# Reading a minibinder interface on a 5'-deoxynucleotidase

The binder covers a surface of helices and loops on a Bacillota 5'-deoxynucleotidase, where aromatic side chains lie among polar and charged ones. It is a 66-residue minibinder that meets this surface with two helices and the loop between them. All structures and all shifts in binding described here come from computation, and none has been checked by experiment.

Target: MDAMQMITFVKDLERLKETTRSAYMKSGRRESVAEHSWRLAMFALVLKDHFPELNMSRVISMCLVHDLGEAYDGDVSATIKVNQQEKIRKEEEAVKRLTSTMALTNRNSILTLCKEYNKGITNEAKFVKALDKIETIIQHTQGKNPPGFDYTFNLTYGREYADHHPILKSLREEIDKETQKRIDENT

Starting binder: QPDPGRKLTVAERAELYALMQAAFRRAGGYPPGHSEADRMRARVSSMSPAERRRFLEELRRQEAQQ

Modelled complex:
């Protein structure tokens, strides 16, 4: 293990603390990618005993790394139109850039988790995708969003991911009630 | 045809967004992520009520062809 290479990577993770999302805190401040990823991992952690069939170590790791590809979203190229394949390529390039100083085994471990998440085929990846959408919707319902934010988008956003498991479906149904309250407040 | 200037109801906007998400999935093979969701909301927000209704009708026609 090269300690300086590891420290360099940890320093570069600051980019995720600075990259913001279109989700707002109760204070009106935009949430960062790092904050979202942390709360997603916490969400998976508190649910772990309800999903004994999943590899929860892998799930939690996937939560933490799933948005690393957004580290450079402030760059000019983020404003171009992209198809799905180009989006995935750009995200993979960003993760490769972010991990470029790491030892090969550590780098491959992170890249493999990101690829598994993006493919969405394993039960672990499907679970993380479902939680990711629910976690985002929770933040939309609790935060101080800008005027004109249309909550109705959220009624179908990512719903299919929750349909595969009764616990995920129940969680999604509960937060959809909160979405409906926000719709009602805005009409 | 109904009044083209009539605002979409909540149910009609929900349908509009569901159809947009389905069309995105058909075109790319993936459901939209967070940034695509932001762009979809922004696109609809920039439309007049009449434009939203025409867009909804177009998406309904596209879906019916599936």
């Amino acid at each position: 293990m090269d300690a300086m290479q590891m420290i360099t990577f940890v320093k570069d993770l600051e980019r995720l603390k600075e990259t913001t999302r279109s989700a707002y805190m109760k204070s009106g401040r935009r949430e960062s990618v790092a904050e979202h990823s942390w709360r997603l991992a916490m969400f998976a952690l508190v649910l772990k005993d309800h999903f004994p069939e999943l590899n929860m170590s892998r799930v939690i790791s996937m939560c933490l790394v799933h948005d690393l590809g957004e580290a450079y979203d402030g760059d000019v190229s983020a404003t171009i139109k992209v198809n799905q394949q180009e989006k995935i390529r750009k995200e993979e390039e960003a993760v490769k850039r972010l991990t470029s100083t790491m030892a090969l085994t550590n780098r491959n471990s992170i890249l493999t988790l990101c690829k598994e998440y993006n493919k969405g085929i394993t039960n672990e990846a499907k679970f993380v995708k479902a939680l990711d959408k629910i976690e985002t919707i929770i933040q939309h319902t609790q935060g101080k969003n800008p005027p004109g934010f249309d909550y109705t988008f959220n009624l179908t956003y990512g719903r299919e991911y929750a349909d595969h498991h009764p616990i995920l479906k129940s969680l999604r149904e509960e937060i959809d009630k909160e979405t409906q309250k926000r719709i009602d407040e805005n009409t | 045809q109904p009044d083209p200037g009539r605002k979409l109801t909540v149910a009609e906007r929900a349908e509009l967004y569901a159809l947009m998400q389905a069309a995105f999935r058909r075109a790319g093979g993936y459901p939209p992520g967070h940034s695509e969701a932001d762009r979809m909301r922004a696109r609809v927000s920039s439309m007049s009520p009449a434009e939203r209704r025409r867009f909804l009708e177009e998406l309904r026609r596209q879906e019916a062809q599936q």

Each variant is built on the current lead, initially the starting binder, and compared with it. Changes are always to the binder.

## 1. G28N

Gly28, in the binder's first helix, only grazes target Gln84. What does asparagine do here?

Result: The variant comes out ahead in the prediction and becomes the lead. Asn28 rests against Gln84, which also gains a hydrogen bond from binder Tyr30. Adding a side chain probably helps close a gap.

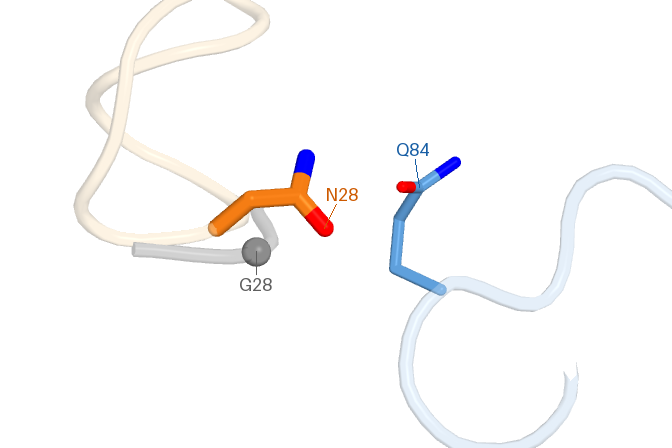
G28N beside Gln84, with the old side chain gray, the new one orange and target residues blue, as in all close-ups. Each close-up shows one of several predicted models, with close polar atoms joined by dashes; the text goes by what most predictions agree on, which may be fewer bonds.

## 2. R13L

Arg13, in the first helix, forms a salt bridge with target Asp150. How does leucine compare?

Result: It scores below the current lead. Leu13 lies against target Thr152, but this nonpolar contact apparently does not make up for the missing charge pair.

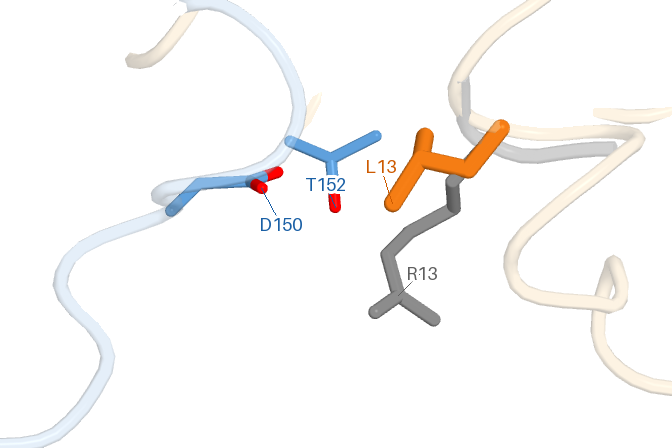
R13L with target Asp150 and Thr152.

## 3. Y17R

Tyr17, a turn further along, hydrogen-bonds to target Asp150 and packs against Asp150, Thr152 and Phe153. What happens with arginine?

Result: Y17R is predicted to impair binding severely, and no reliable complex emerges. Arginine could pair with aspartate, but it probably cannot reproduce the fit of tyrosine's ring.

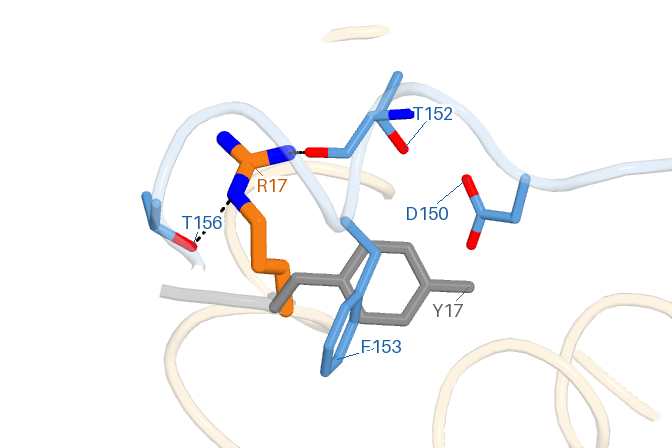
Y17R with target Asp150, Thr152, Phe153 and Thr156.

## 4. A37E

Ala37, in the second helix, sits against target Phe153 and Tyr157. How does glutamate fare?

Result: The variant scores far below the lead, with its placement uncertain. A larger, charged side chain is probably hard to accommodate against two aromatic rings.

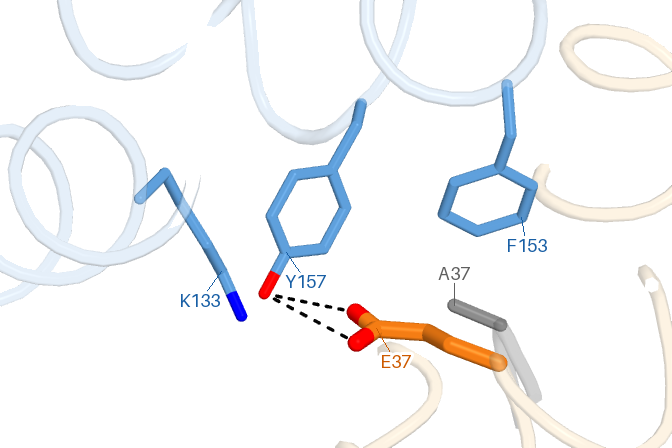
A37E with target Lys133, Phe153 and Tyr157.

## 5. P32W

Pro32, in the binder's loop, brushes target Lys133 and Tyr157. What is the effect of tryptophan?

Result: The change is predicted to be very harmful, leaving no dependable binding arrangement. The bulky ring may crowd the site or disturb the loop.

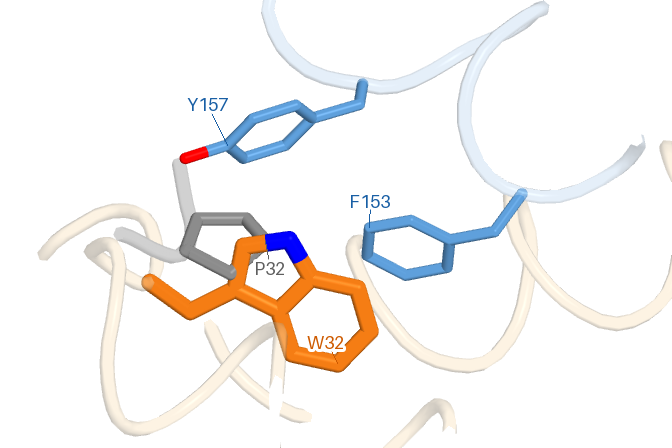
P32W with target Phe153 and Tyr157.

## 6. H34E

His34, at the start of the second helix, hydrogen-bonds to target Glu70 and, through its backbone, to Tyr157. What follows from an acid here?

Result: H34E is predicted to improve binding and is carried forward. Glu34 keeps the backbone bond and forms a salt bridge with target Arg21. That pairing seems to outweigh the nearby negative charges of target Asp67 and Glu70, and the loss of binder Asn28's packing on Gln84.

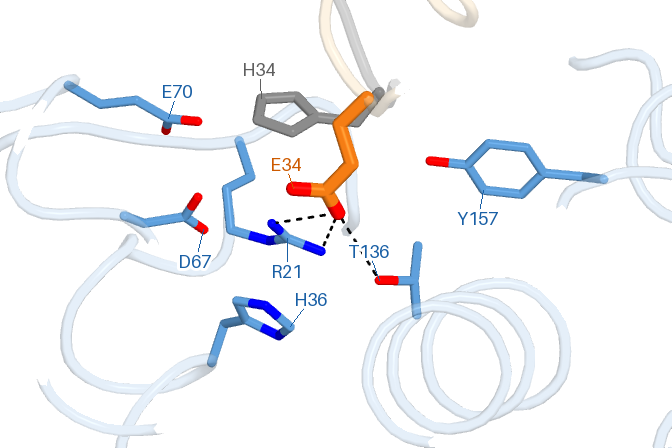
H34E with target Arg21, His36, Asp67, Glu70, Thr136 and Tyr157.

## 7. P32V

Pro32 still makes only glancing contact with target Lys133 and Tyr157. How does valine do?

Result: It comes out behind in the prediction. Val32 skims those residues and Phe153, while binder Gln21 loses a hydrogen bond to the Tyr157 backbone and binder Pro31 leaves target Glu160. Removing proline may shift the loop with little in return.

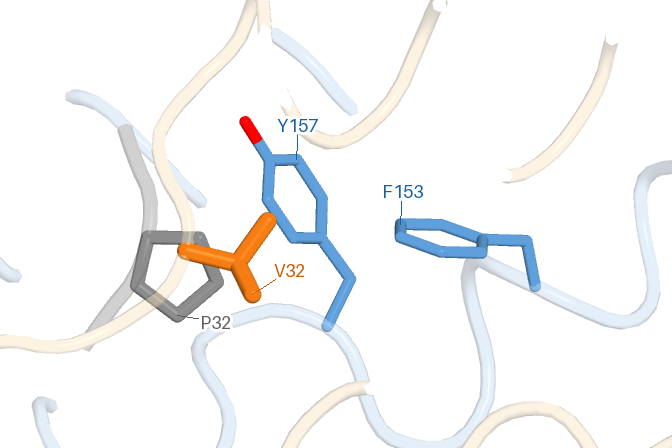
P32V with target Phe153 and Tyr157.

## 8. R13K

Arg13 pairs with target Asp150. What happens when lysine supplies the positive charge?

Result: The variant scores below the lead, although Lys13 keeps the salt bridge and adds contact with target Thr152. The cost may lie elsewhere: binder Gln21 loses hydrogen bonds to the backbones of target Phe153 and Tyr157.

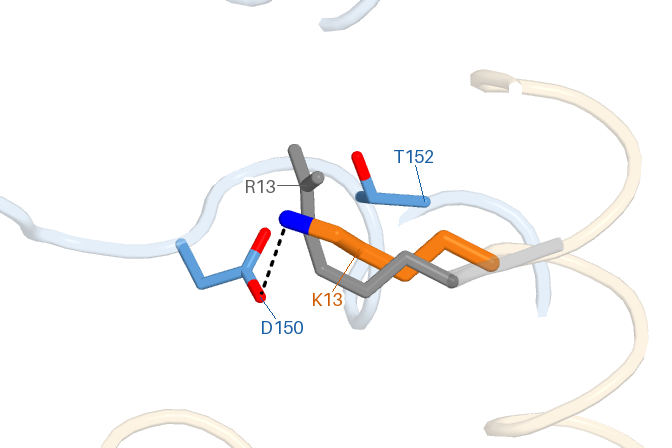
R13K with target Asp150 and Thr152.

## 9. A42E

Ala42, in the second helix, has no lasting contact with the target. What does glutamate do here?

Result: A42E is predicted to be harmless, scoring about level with the lead, which is retained. Glu42 makes no lasting contact either, which likely explains the tie.

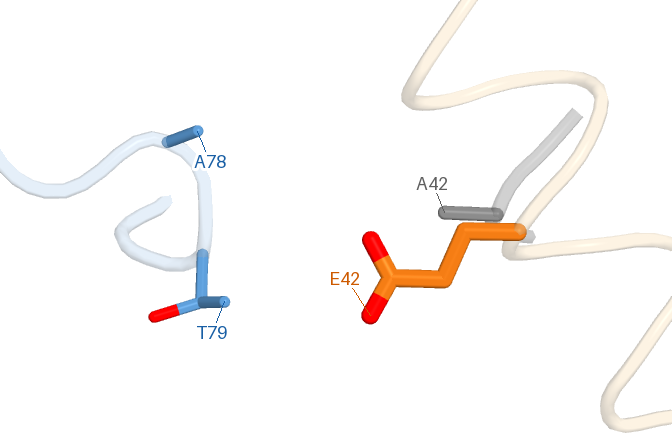
A42E with target Ala78 and Thr79.

## 10. R13Q

Arg13 still holds its salt bridge to target Asp150. How does polar, uncharged glutamine compare?

Result: It falls far behind in the prediction. Gln13 offers Asp150 only a hydrogen bond. Losing the charge probably matters, though the contacts do not explain why the drop is so large when leucine's is not.

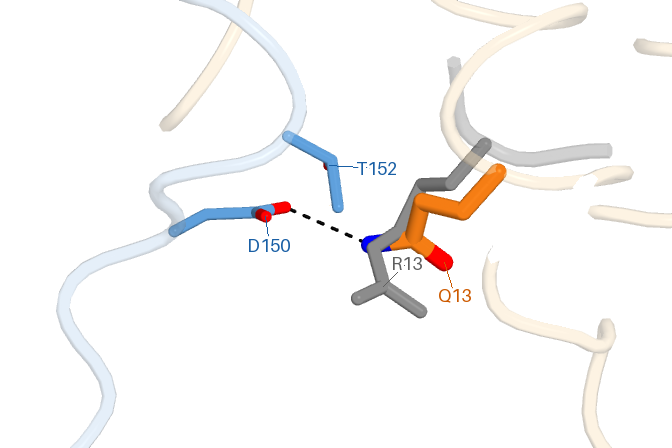
R13Q with target Asp150 and Thr152.

## 11. Y30Q

Tyr30, in the loop, hydrogen-bonds to target Gln84. What comes of glutamine in its place?

Result: The variant scores above the current lead and replaces it. Gln30 hydrogen-bonds to the backbone at target Asn118 and Lys119, and binder Asn28 regains its contact with Gln84. The slimmer, flexible side chain may let this region settle better.

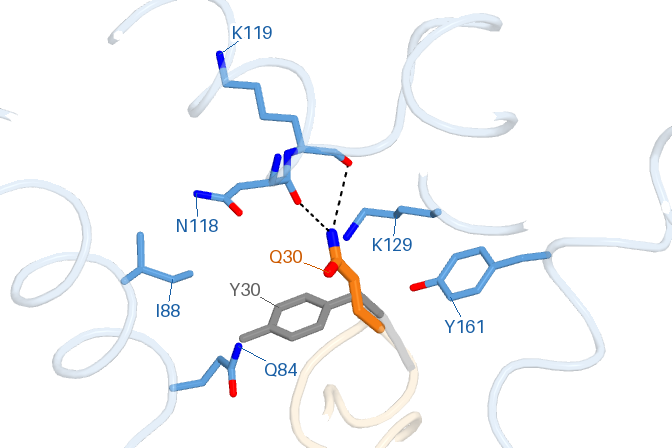
Y30Q with target Gln84, Ile88, Asn118, Lys119, Lys129 and Tyr161.

## 12. R13K/P31D/P32V/S35A

Arg13 pairs with target Asp150. In the loop, Pro31 lies against target Glu160 and Tyr161, and Pro32 grazes Lys133 and Tyr157. Ser35, in the second helix, just reaches target Lys87. How do the four changes fare together?

Result: The set is predicted to be helpful, and all four are carried forward. Asp31 forms salt bridges with target Lys129 and Lys133 and a hydrogen bond with Tyr161, despite sitting near Glu160. Val32 packs against Tyr157, and the backbones of Val32 and binder Gly33 hydrogen-bond to it. Lys13 keeps the Asp150 bridge and touches Thr152, while Ala35 stays peripheral.

The remodelled loop is a plausible source of the gain, but no single change can be credited. R13K and P32V each score below earlier leads on their own, so context appears to matter.

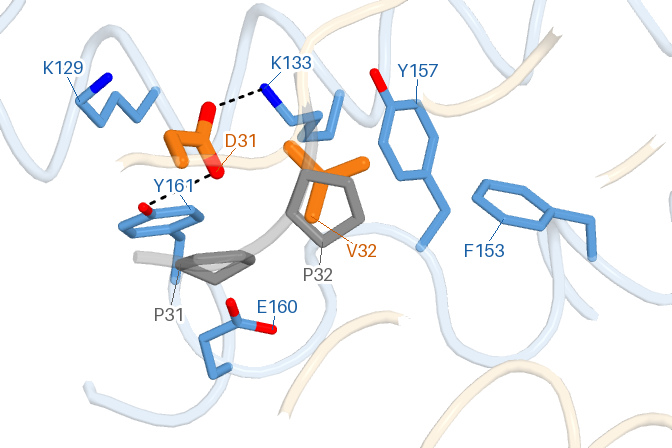
P31D and P32V with target Lys129, Lys133, Phe153, Tyr157, Glu160 and Tyr161.

## 13. A37I

Ala37 rests on target Phe153 and Tyr157. What is the effect of a larger nonpolar side chain?

Result: Predicted binding is greatly impaired. Ile37 touches both rings, but the binder's loop loses the Asp31 bridge to target Lys133 and the Val32 and Gly33 backbone bonds to Tyr157. Together with A37E, this suggests there is little spare room.

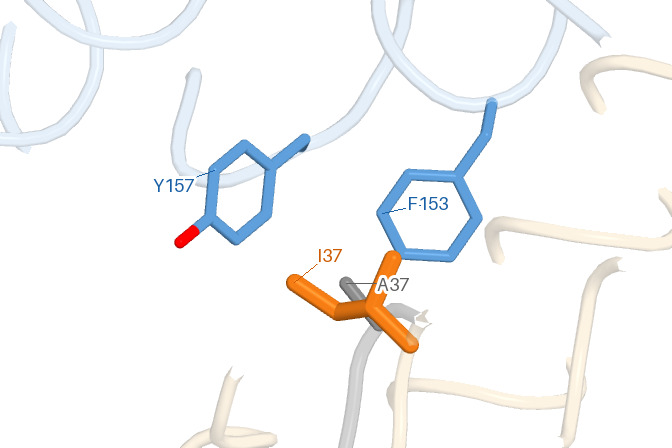
A37I with target Phe153 and Tyr157.

## 14. A14K/Y17I/R25K/E34D

In the first helix, Ala14 skims target Thr152, Leu155 and Thr156, Tyr17 engages Asp150, Thr152 and Phe153, and Arg25 pairs with Glu160. Glu34 binds target Arg21, Ser22 and Tyr157. What does this combination do?

Result: It scores far below the lead and yields no trustworthy complex. Losing Tyr17 is one suspect, given Y17R, but the four effects cannot be separated.

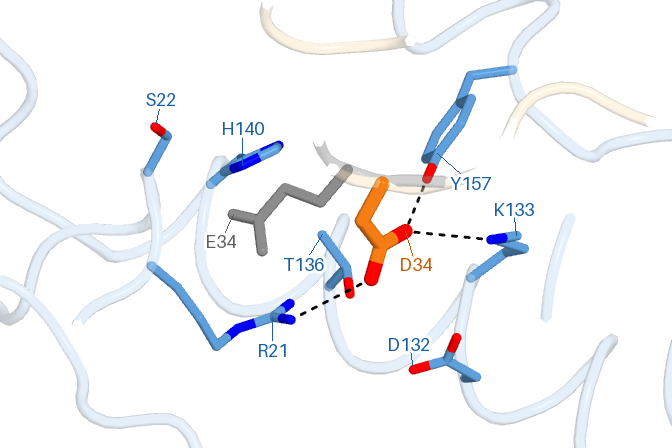
E34D with target Arg21, Ser22, Asp132, Lys133, Thr136, His140 and Tyr157.

## 15. Y17W

Tyr17 hydrogen-bonds to target Asp150 and lies against Asp150, Thr152 and Phe153. How does another aromatic residue compare?

Result: Tryptophan comes out far behind in the prediction. It touches the same three residues but makes no hydrogen bond to Asp150, and binder Arg41 stops packing there. The site seems to need tyrosine's hydroxyl and shape, beyond aromatic surface alone.

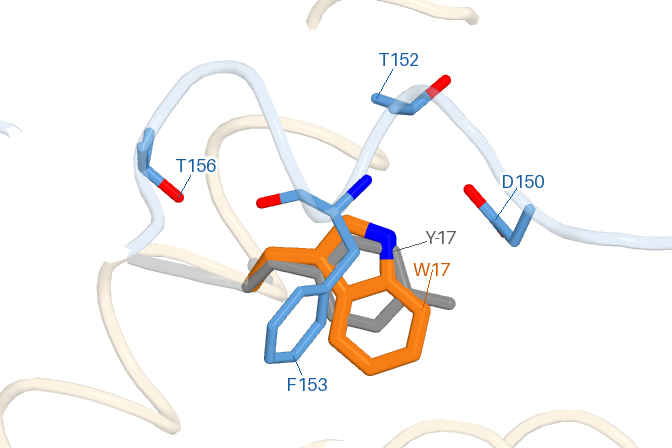
Y17W with target Asp150, Thr152, Phe153 and Thr156.

## 16. K13R/R25E/E36D/A37L

Lys13 pairs with target Asp150 and touches Thr152, while Arg25 pairs with Glu160. In the second helix, Glu36 meets target Gln84 and Lys87, and Ala37 meets Phe153 and Tyr157. How does this set fare?

Result: It is predicted to be strongly harmful. Arg13 and Asp36 keep their salt bridges and Leu37 touches both rings, but Glu25 puts a negative charge beside Glu160, and binder Asp31 loses its hydrogen bond to target Tyr161. Repulsion and crowding at position 37 are both plausible causes, with neither isolated.

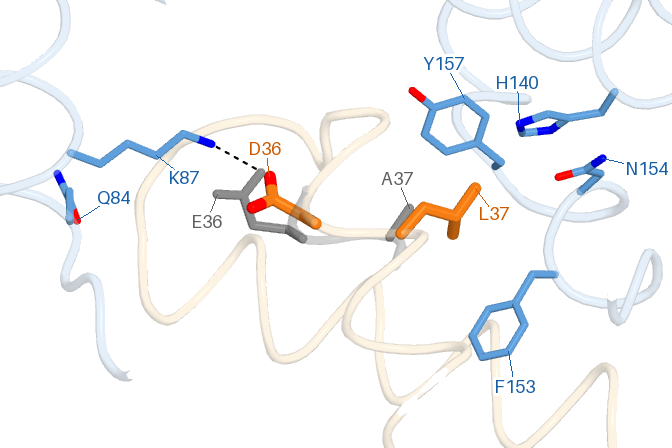
A37L and E36D with target Gln84, Lys87, His140, Phe153, Asn154 and Tyr157.

## 17. R25I

Arg25 forms a salt bridge with target Glu160. What happens with isoleucine?

Result: The variant scores far below the lead, and its position on the target is unresolved. Isoleucine cannot pair with an acid, so the bridge is probably an important anchor.

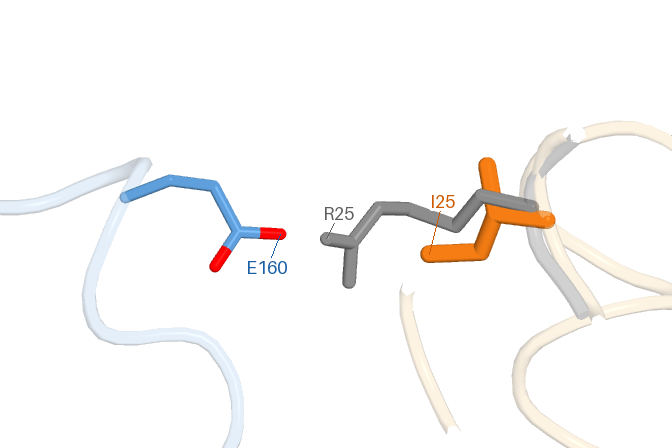
R25I, overlaid on the earlier design's pose, with target Glu160.

## 18. K13P/D31M/E34D/R41F

Lys13 pairs with target Asp150, Asp31 with Lys129 and Lys133, and Glu34 with Arg21. Arg41, in the second helix, lies against target Phe149, Asp150 and Phe153, and hydrogen-bonds to Asn154 and the Asp150 backbone. What do these replacements do together?

Result: Binding is predicted to suffer heavily, with no credible complex. Three charged contact residues are removed, a fourth is shortened, and proline enters a helix. Any of these could contribute.

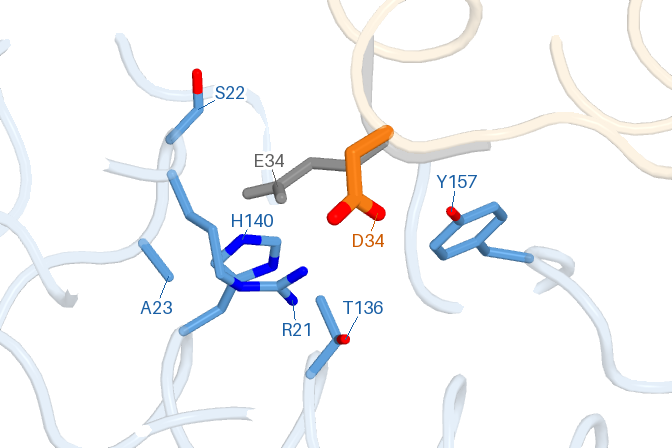
E34D, overlaid on the earlier design's pose, with target Arg21, Ser22, Ala23, Thr136, His140 and Tyr157.

## What this target wants

The best design is variant 12, carrying R13K/G28N/Y30Q/P31D/P32V/H34E/S35A. It scores far above the starting binder, and its interface is predicted with confidence.

Final binder: QPDPGRKLTVAEKAELYALMQAAFRRANGQDVGEAEADRMRARVSSMSPAERRRFLEELRRQEAQQ

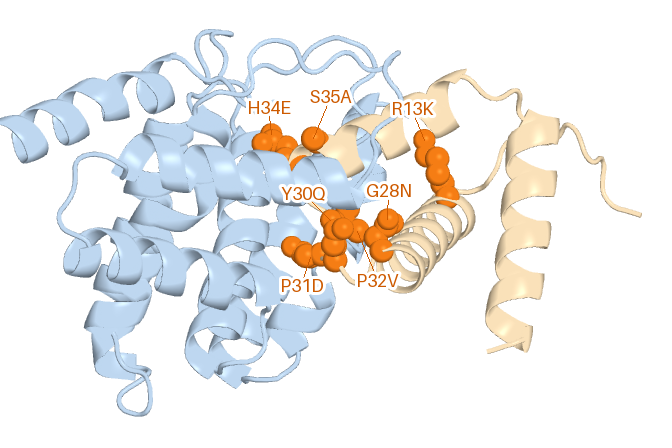
The final complex, with the target pale blue, the binder pale orange and side chains that differ from the start as orange spheres.

Around target Phe153 and Tyr157, the predictions favor a close fit: tyrosine at binder position 17, which also hydrogen-bonds to Asp150, and a small alanine at 37. Binder Gln21, Met40 and Arg41 cover Phe153 too, though none is tested alone.

Around this patch, they favor complementary charges: a basic residue at binder position 13 for target Asp150, arginine at 25 for Glu160, and glutamate at 34 for Arg21. Binder Glu36 also pairs with target Lys87. Polar amides suit binder positions 28 and 30, and Asp31 with Val32 is favored as part of a combination, reaching target Lys129, Lys133 and Tyr157.

The predictions argue against replacing binder Tyr17, enlarging Ala37, placing a bulky ring at 32, or removing the positive charge at 13 or 25.